The target is PTS glucose transporter subunit IIA from Mycoplasmopsis cynos, possibly a single domain of it.

Target sequence: MQKLKKFAHLITKDSSEINKEDFKQTNATQCHASKTSKQVVLSPTSGKIVSLKELNDGIFSNNMVGEGVAILLEKDNKIVAPFDGKITLLTANKNQLIFSSKEHVEVVMVLGLNSYKLDGIGIEAKVKANQEVKAGEVLFELDLAKFENENIDKHIIICATESSLLNKIKNLSVDAKRGVELFELE

Starting minibinder: GPPPSKKIREMVESIEDQLLAQGDPEIEEFMKRFKKGKVTQEEAVDLLAKFAPDYLVVIDKFAKQ

Predicted complex (target, then binder):
């Protein structure tokens, strides 16, 4: 018990060092209280919808981050903004990000588990951190041949965080088509 | 409301389990030093970046809560 609390403390405090080396971090600390509403979430890419439980990764698959889905890439190589907002955190390898709206709706996105192995090769960012974008605007283009050649996971994870103002999924679509409504958050 | 301590504990346990399941001697030596309180923040970050790199953004998010 006490040893687990020390480990949690080290993990939770040390993320600022990771932010310096692996993250391009720009945080808006402005807090806006928002009334209950819903947020339409566009699918960031096209592919097959996969439940987070099927990932068997232990963190997303056990709902440790929040509610979400994965999209298994088939032919599409573009990742678009799921709603009006900006990337508030992008890892140095460009494979993990936080995307946030002005209304404090927040999602984590992962561009394939184990994609850190690419070291950013094959992931082309089309926008910078803190750049304001409209829903459906292209954020990344992926080199799918590189993903295949390096045996990189092709699940695109999108997951509302526990701190997101709206974080419960409703009306999940049966299909993931890039830039088309995937689900709503409430 | 504050995040429940149970959820944070479960997340830490899940990450710890994934690290130990790799069977890497570097992880085992780290965990021995960690149990003795002989691990710096920098050493913990380096270990996570090396052995749990898929979860850096998630870890960063929880650290700021």
């Amino acid at each position: 018990m006490q040893k687990l609390k020390k480990f949690a403390h080290l993990i939770t405090k040390d993320s600022s060092e990771i932010n310096k080396e692996d993250f391009k971090q720009t945080n808006a600390t402005q807090c806006h209280a928002s009334k209950t509403s819903k947020q339409v979430v566009l699918s960031p890419t096209s592919g097959k919808i996969v439940s987070l439980k099927e990932l068997n990764d232990g963190i997303f698959s056990n709902n440790m981050v929040g509610e979400g889905v994965a999209i298994l890439l088939e032919k599409d190589n573009k990742i678009v903004a799921p709603f009006d907002g900006k990337i508030t955190l992008l890892t140095a390898n460009k494979n993990q990000l936080i995307f946030s709206s002005k209304e404090h709706v927040e999602v984590v996105m992962v561009l394939g588990l184990n994609s850190y192995k690419l070291d950013g090769i094959g992931i082309e960012a089309k926008v910078k951190a803190n750049q304001e974008v409209k829903a459906g605007e292209v954020l990344f283009e992926l080199d799918l041949a590189k993903f295949e050649n390096e045996n990189i996971d092709k699940h695109i994870i999108i997951c509302a965080t526990e701190s997101s103002l709206l974080n419960k999924i409703k009306n999940l679509s049966v299909d993931a088509k890039r830039g088309v409504e995937l689900f709503e958050l409430e | 409301g504050p995040p429940p301590s149970k959820k944070i504990r479960e997340m830490v346990e899940s990450i710890e389990d994934q690290l130990l399941a790799q069977g890497d001697p570097e992880i085992e030596e780290f965990m021995k030093r960690f149990k003795k309180g002989k691990v710096t923040q920098e050493e913990a970050v380096d270990l996570l970046a090396k052995f749990a790199p898929d979860y850096l953004v998630v870890i960063d998010k929880f650290a700021k809560q």

Every structure and outcome here is a model's prediction, untested by experiment.

## Met11 to Asp

Where binder Met11 becomes Asp, predicted affinity slips. Met11, in helix 1, rests against target Met64, and the variant cannot be placed reliably. A short, charged side chain probably suits this greasy contact poorly. The starting design remains the incumbent, the best so far.

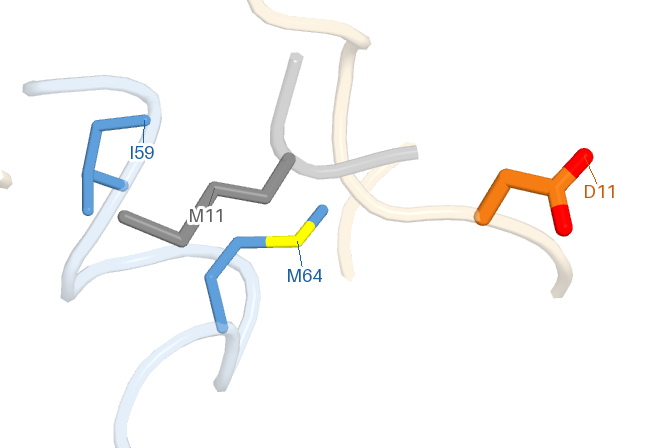
Met11 to Asp overlaid on the earlier pose, with the old side chain gray, the new one orange, and target Ile59 and Met64 blue. Here and below, any dashes link polar atoms that lie close in one sampled model; the description keeps to bonds found in a majority of the models.

## Val57 to Pro

Predicted binding after Val57 to Pro is sharply reduced. In helix 4, Val57 nestles among target Leu89, Gln96, Leu97 and Ile98, and its backbone hydrogen-bonds to Gln96. The variant has no dependable binding mode. Proline lacks an amide hydrogen and constrains the backbone, so it may spoil both the bond and the fit. Val57 stays.

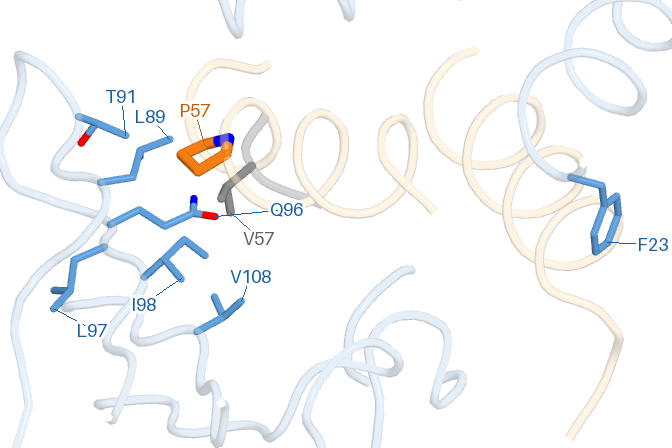
Val57 to Pro among target residues including Leu89, Gln96, Leu97 and Ile98.

## Glu10 to Asp

Think of Glu10 to Asp as a neutral mutation for predicted binding. Either acid at this helix 1 position only grazes target Met64, so shortening it appears to cost little, although the binder shifts. The incumbent stands.

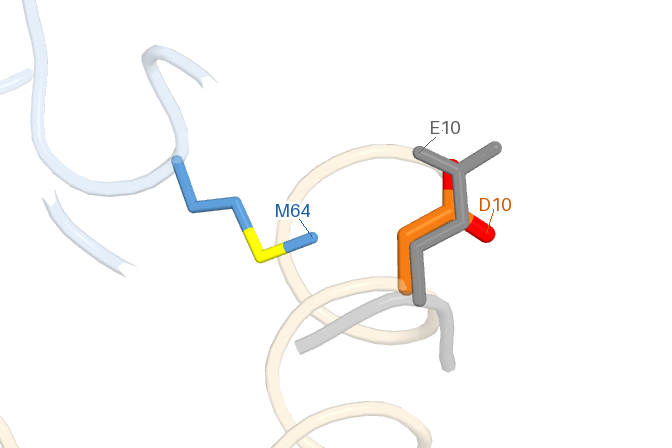
Glu10 to Asp beside target Met64.

## Ala44 to Pro

The Ala44 to Pro variant keeps roughly the incumbent's modelled binding strength. Ala44, in helix 3, brushes target Leu10, while proline makes no lasting contact. That touch seems dispensable, and proline, often disruptive in helices, is tolerated here but not adopted.

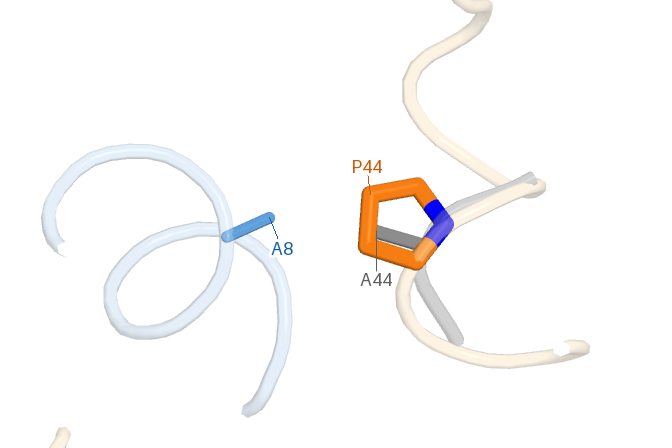
Ala44 to Pro near target Ala8, with the old binder overlaid on the new pose.

## Asp54 to Val

With Asp54 changed to Val, predicted affinity falls steeply. Asp54, in the loop before helix 4, lies against target Leu113 and Tyr116 and hydrogen-bonds to the backbone of Asn114. The variant's placement is uncertain. Valine's branched, nonpolar side chain cannot hydrogen-bond and may also strain the loop. Asp54 is retained.

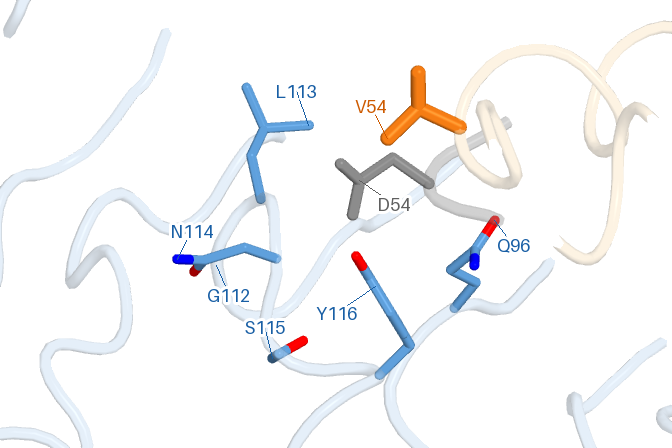
Asp54 to Val overlaid on the earlier pose, near target Leu113, Asn114 and Tyr116.

## Glu42 to Ala

Modelled binding after Glu42 to Ala is greatly improved. Neither residue holds a steady target contact from this helix 3 position, so direct contacts do not explain the gain. The binder repositions, and its Arg9 now meets target Ala8 and His9 and hydrogen-bonds to Thr12. Meanwhile binder Val58, Asp60 and Lys61 lose contacts with target Phe60, Leu89 and Glu106, respectively. Alanine may stabilize the helix or allow a better approach. This variant becomes the incumbent.

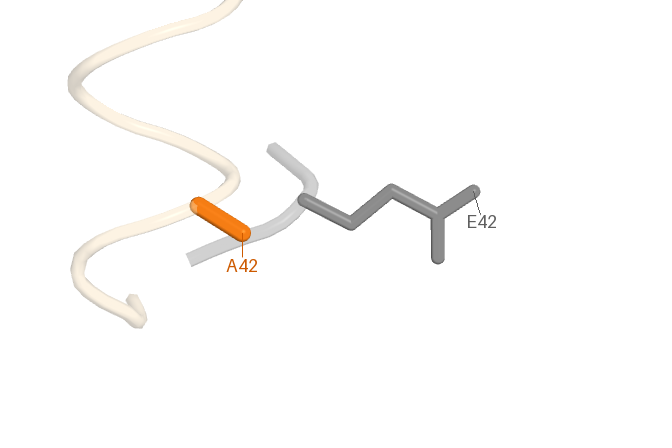
Glu42 to Ala with the old binder overlaid on the new pose and no target residue close enough to draw.

## Ser14 to Asn

Ser14 to Asn amounts to a large downgrade in predicted binding. In the incumbent, this helix 1 serine only skims target Ile59 and Met64. Asparagine presses against both, and binder Met11 also reaches Ile59. However, binder Arg9 loses target Ala8, Gln18 loses Ile59, and Val57 loses Thr91. The larger polar group may be wedging into a hydrophobic spot at the expense of the fit elsewhere. Ser14 stays.

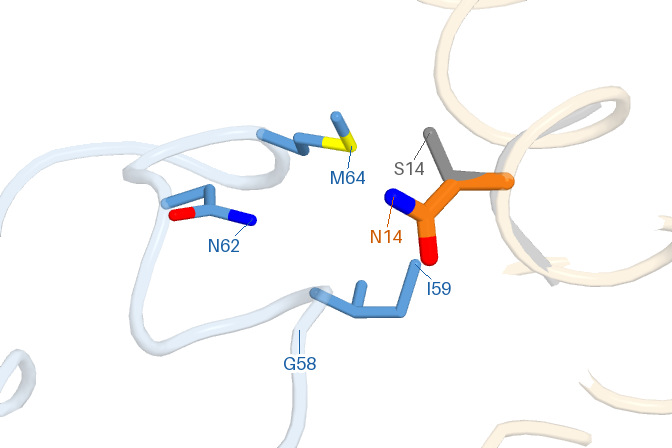
Ser14 to Asn near target Gly58, Ile59, Asn62 and Met64, with the old binder overlaid on the new pose.

## Asp17 to His

The Asp17 to His variant loses much of the incumbent's predicted binding strength. Asp17, in helix 1, forms a salt bridge with target Lys6, whereas histidine finds no consistent partner. Binder Glu13 also leaves Lys6, and Arg9 leaves target Ala8 and Thr12. New contacts from binder Lys7 to target Asn63 and Met64, and from Leu20 to target Leu4, do not compensate. Losing the charge pair is a plausible cause, and Asp17 is kept.

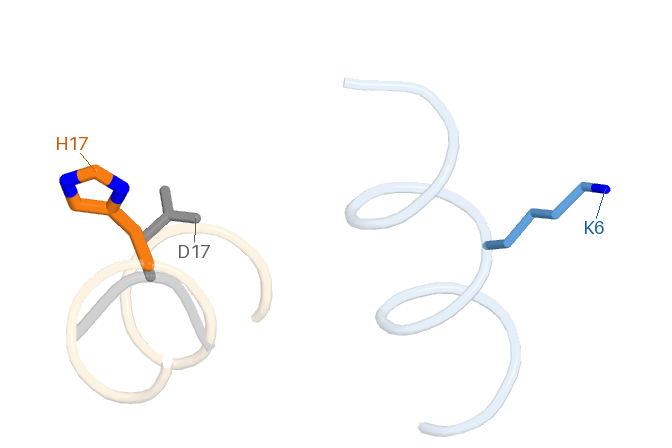
Asp17 to His beside target Lys6.

## Asp54 to Asn

Where Asp54 becomes Asn, computed affinity is essentially preserved. Asparagine keeps the contacts with target Leu113 and Tyr116 and the hydrogen bond to the Asn114 backbone. The incumbent's backbone bond from this position to target Gln96 disappears, as does binder Val58's contact with target Val108. Together with the valine result, this suggests that shape and hydrogen bonding matter more here than charge. The incumbent is unchanged.

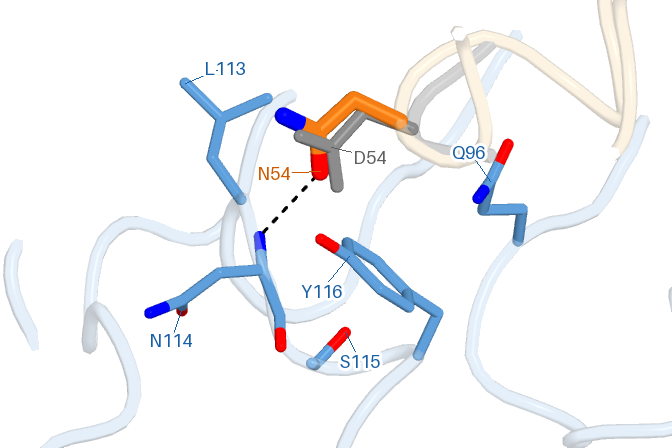
Asp54 to Asn near target Gln96, Leu113, Asn114 and Tyr116.

## Tyr55 to Leu

Binding after Tyr55 to Leu is predicted to improve. The loop tyrosine hydrogen-bonds to target Asp57, including its backbone, and lies against Ile59 and Phe60. Leucine keeps only Ile59, but the binder resettles. Its Lys7 and Ser14 gain hydrogen bonds to the backbones of target Met64 and Gly58, respectively, and Met11 reaches Ile59. Binder Lys7 gives up a contact with target Glu162, and Arg9 leaves Ala8 and His9. A smaller side chain may let helix 1 seat better. Leu55 joins Ala42 in the new incumbent.

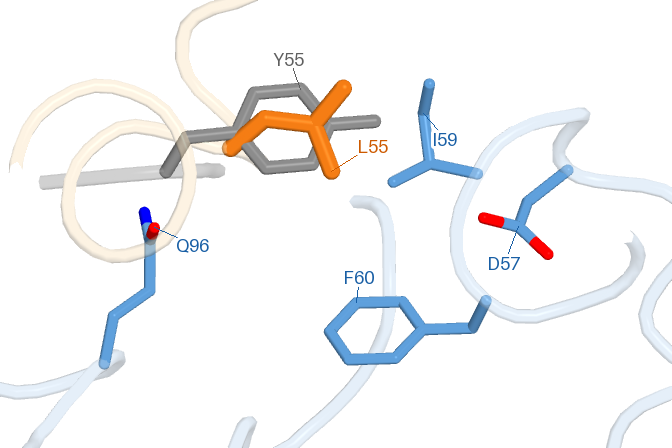
Tyr55 to Leu beside target Asp57, Ile59, Phe60 and Gln96.

## Ala42 to Glu

Consider the reversion of Ala42 to Glu a major downgrade to predicted binding. Ala42 still has no regular target partner, yet restoring glutamate leaves the model unsure where the binder sits. The preference for alanine therefore holds with either Tyr55 or Leu55, though contacts do not reveal why. Ala42 remains.

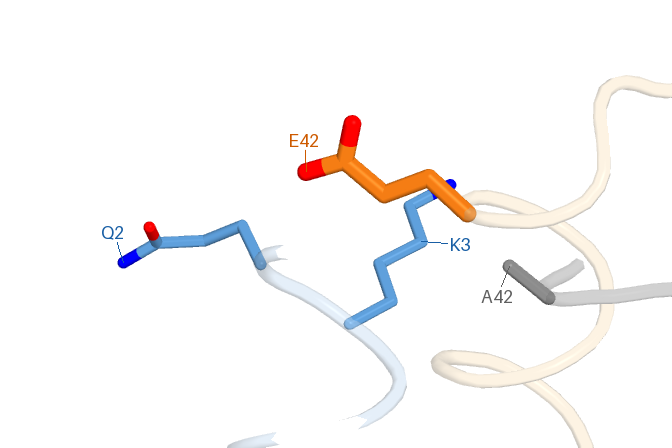
Ala42 to Glu overlaid on the earlier pose, near target Gln2 and Lys3.

## Asp60 to Phe

The Asp60 to Phe variant roughly matches the incumbent's modelled binding strength. Asp60, in helix 4, touches target Phe7 and Leu89. Phenylalanine keeps both and extends to Leu4 and Ile11, while binder Val58 gains target Ile59. The ring looks well matched to this hydrophobic patch, but the added contact brings no clear benefit, so Asp60 stays.

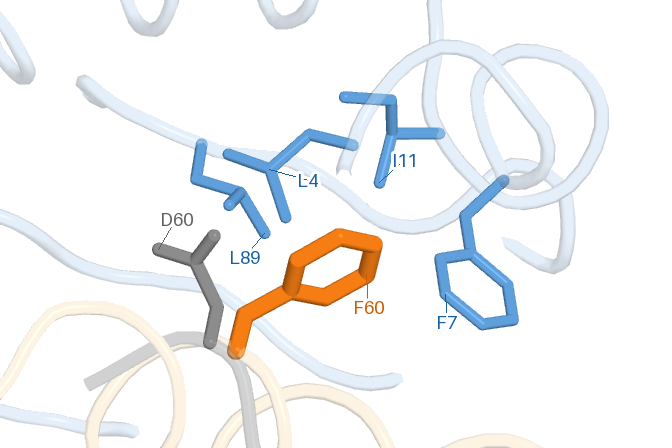
Asp60 to Phe among target Leu4, Phe7, Ile11 and Leu89.

## Ala49 to Thr

When Ala49 is replaced by Thr, predicted affinity drops sharply. This helix 3 alanine sits against target Phe7, and the variant yields no trustworthy arrangement. Threonine branches close to the backbone, so it may crowd the ring or unsettle the helix. Ala49 is retained.

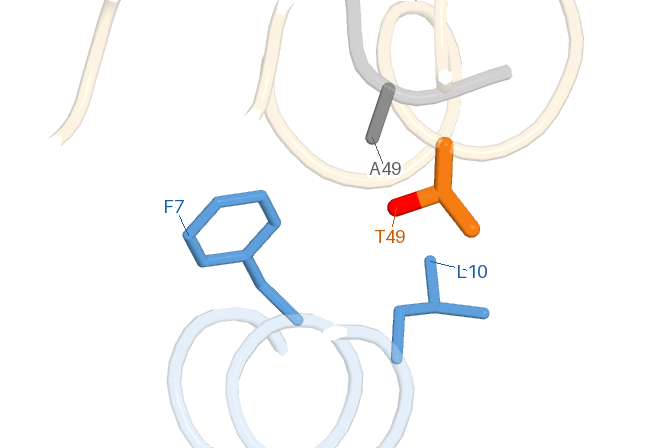
Ala49 to Thr overlaid on the earlier pose, near target Phe7 and Leu10.

## Leu55 to His

Modelled binding after Leu55 to His is improved. Leucine reaches only target Ile59, while histidine also contacts Phe60 and Asp57 and hydrogen-bonds to the latter. Nearby, binder Asp54 gains a hydrogen bond to the backbone of target Asn114, and Leu56 gains contact with Gln96. Histidine seems to recover tyrosine's mix of ring contact and hydrogen bonding without its length, which could explain why it surpasses both predecessors. The incumbent now carries Ala42 and His55.

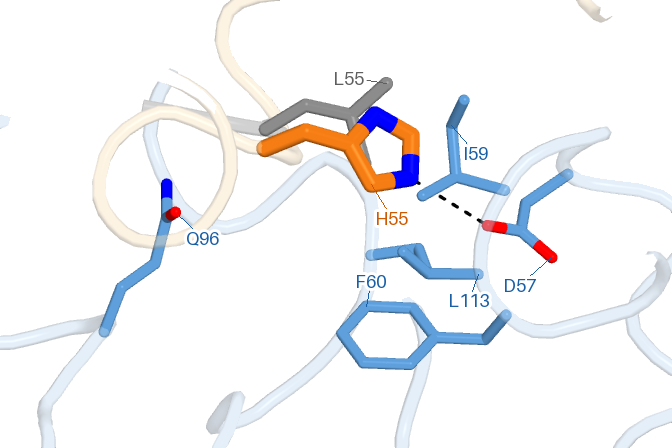
Leu55 to His near target Asp57, Ile59, Phe60, Gln96 and Leu113.

## Asp60 to Asn

Treat Asp60 to Asn as neutral for predicted binding. Asparagine keeps aspartate's contact with target Phe7 and adds Ile11, while binder Leu56 loses a contact with target Gln96. As with phenylalanine, removing the charge makes little apparent difference. The incumbent holds.

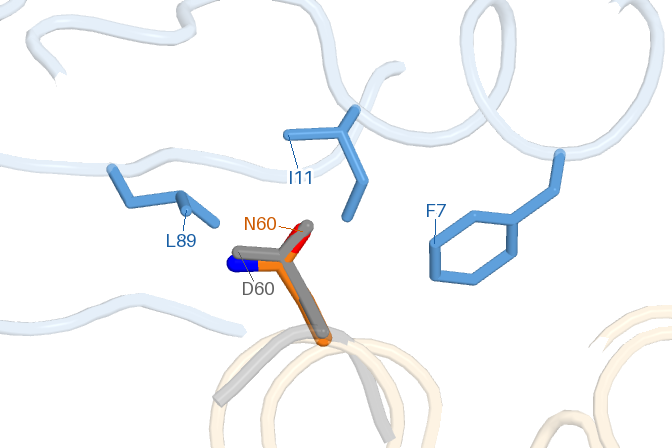
Asp60 to Asn beside target Phe7, Ile11 and Leu89.

## Ala49 to Ser

The Ala49 to Ser variant binds about as strongly as the incumbent in the model. Both side chains lie against target Phe7. Since serine's hydroxyl is tolerated, threonine's problem is more likely bulk or branching than polarity. Ala49 stays.

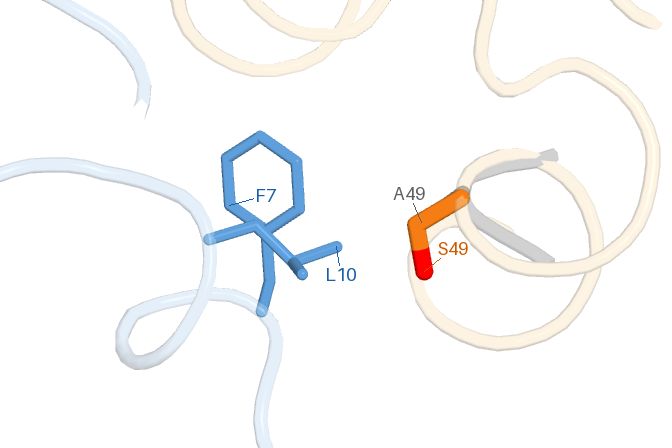
Ala49 to Ser beside target Phe7 and Leu10.

## What this target wants

The best design carries Glu42 to Ala and Tyr55 to His, the latter reached through leucine. It has a confidently modelled interface and is predicted to bind far better than the start.

Final sequence: GPPPSKKIREMVESIEDQLLAQGDPEIEEFMKRFKKGKVTQAEAVDLLAKFAPDHLVVIDKFAKQ

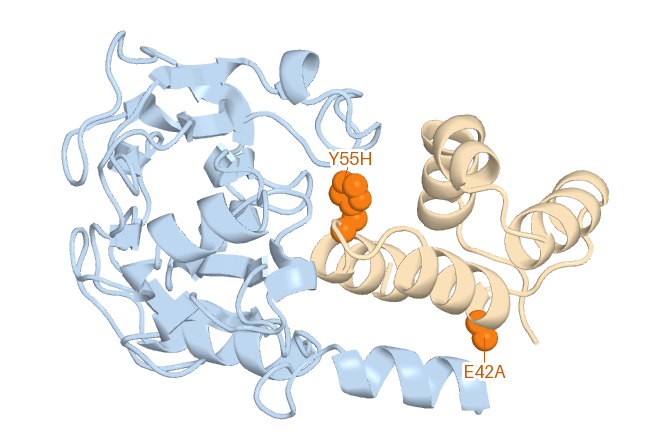
The final complex, with the target pale blue, the binder pale orange and the side chains that differ from the start as orange spheres.

The predictions favor an interface centered on binder residues 53 to 58. The backbones of Pro53, Asp54, Leu56 and Val57 hydrogen-bond to target Gln96, while Val57 supplies a hydrophobic side chain to Leu89, Leu97 and Val108. Position 54 suits a small polar residue, Asp or Asn, that bonds to the target's Asn114 backbone. Position 55 does best with histidine's compact polar ring against target Asp57, Ile59 and Phe60.

In helix 1, the models favor hydrophobic Met11 against target Ile59 and small Ser14, which bonds to Gly58 and Asn62. They also prefer Asp17, although its salt bridge to target Lys6 is not among the final contacts. In helix 3, they favor Ala42, which ends up against target Leu4, and Ala or Ser at 49 against Phe7. Binder Lys7 and Lys61 pair with target Glu162 and Glu106, respectively, but neither is tested by mutation.

Binder positions 10, 44 and 60 tolerate the substitutions tried without clear gain. The predictions argue against Asp at 11, Asn at 14, His at 17, Glu at 42, Thr at 49, Val at 54 and Pro at 57.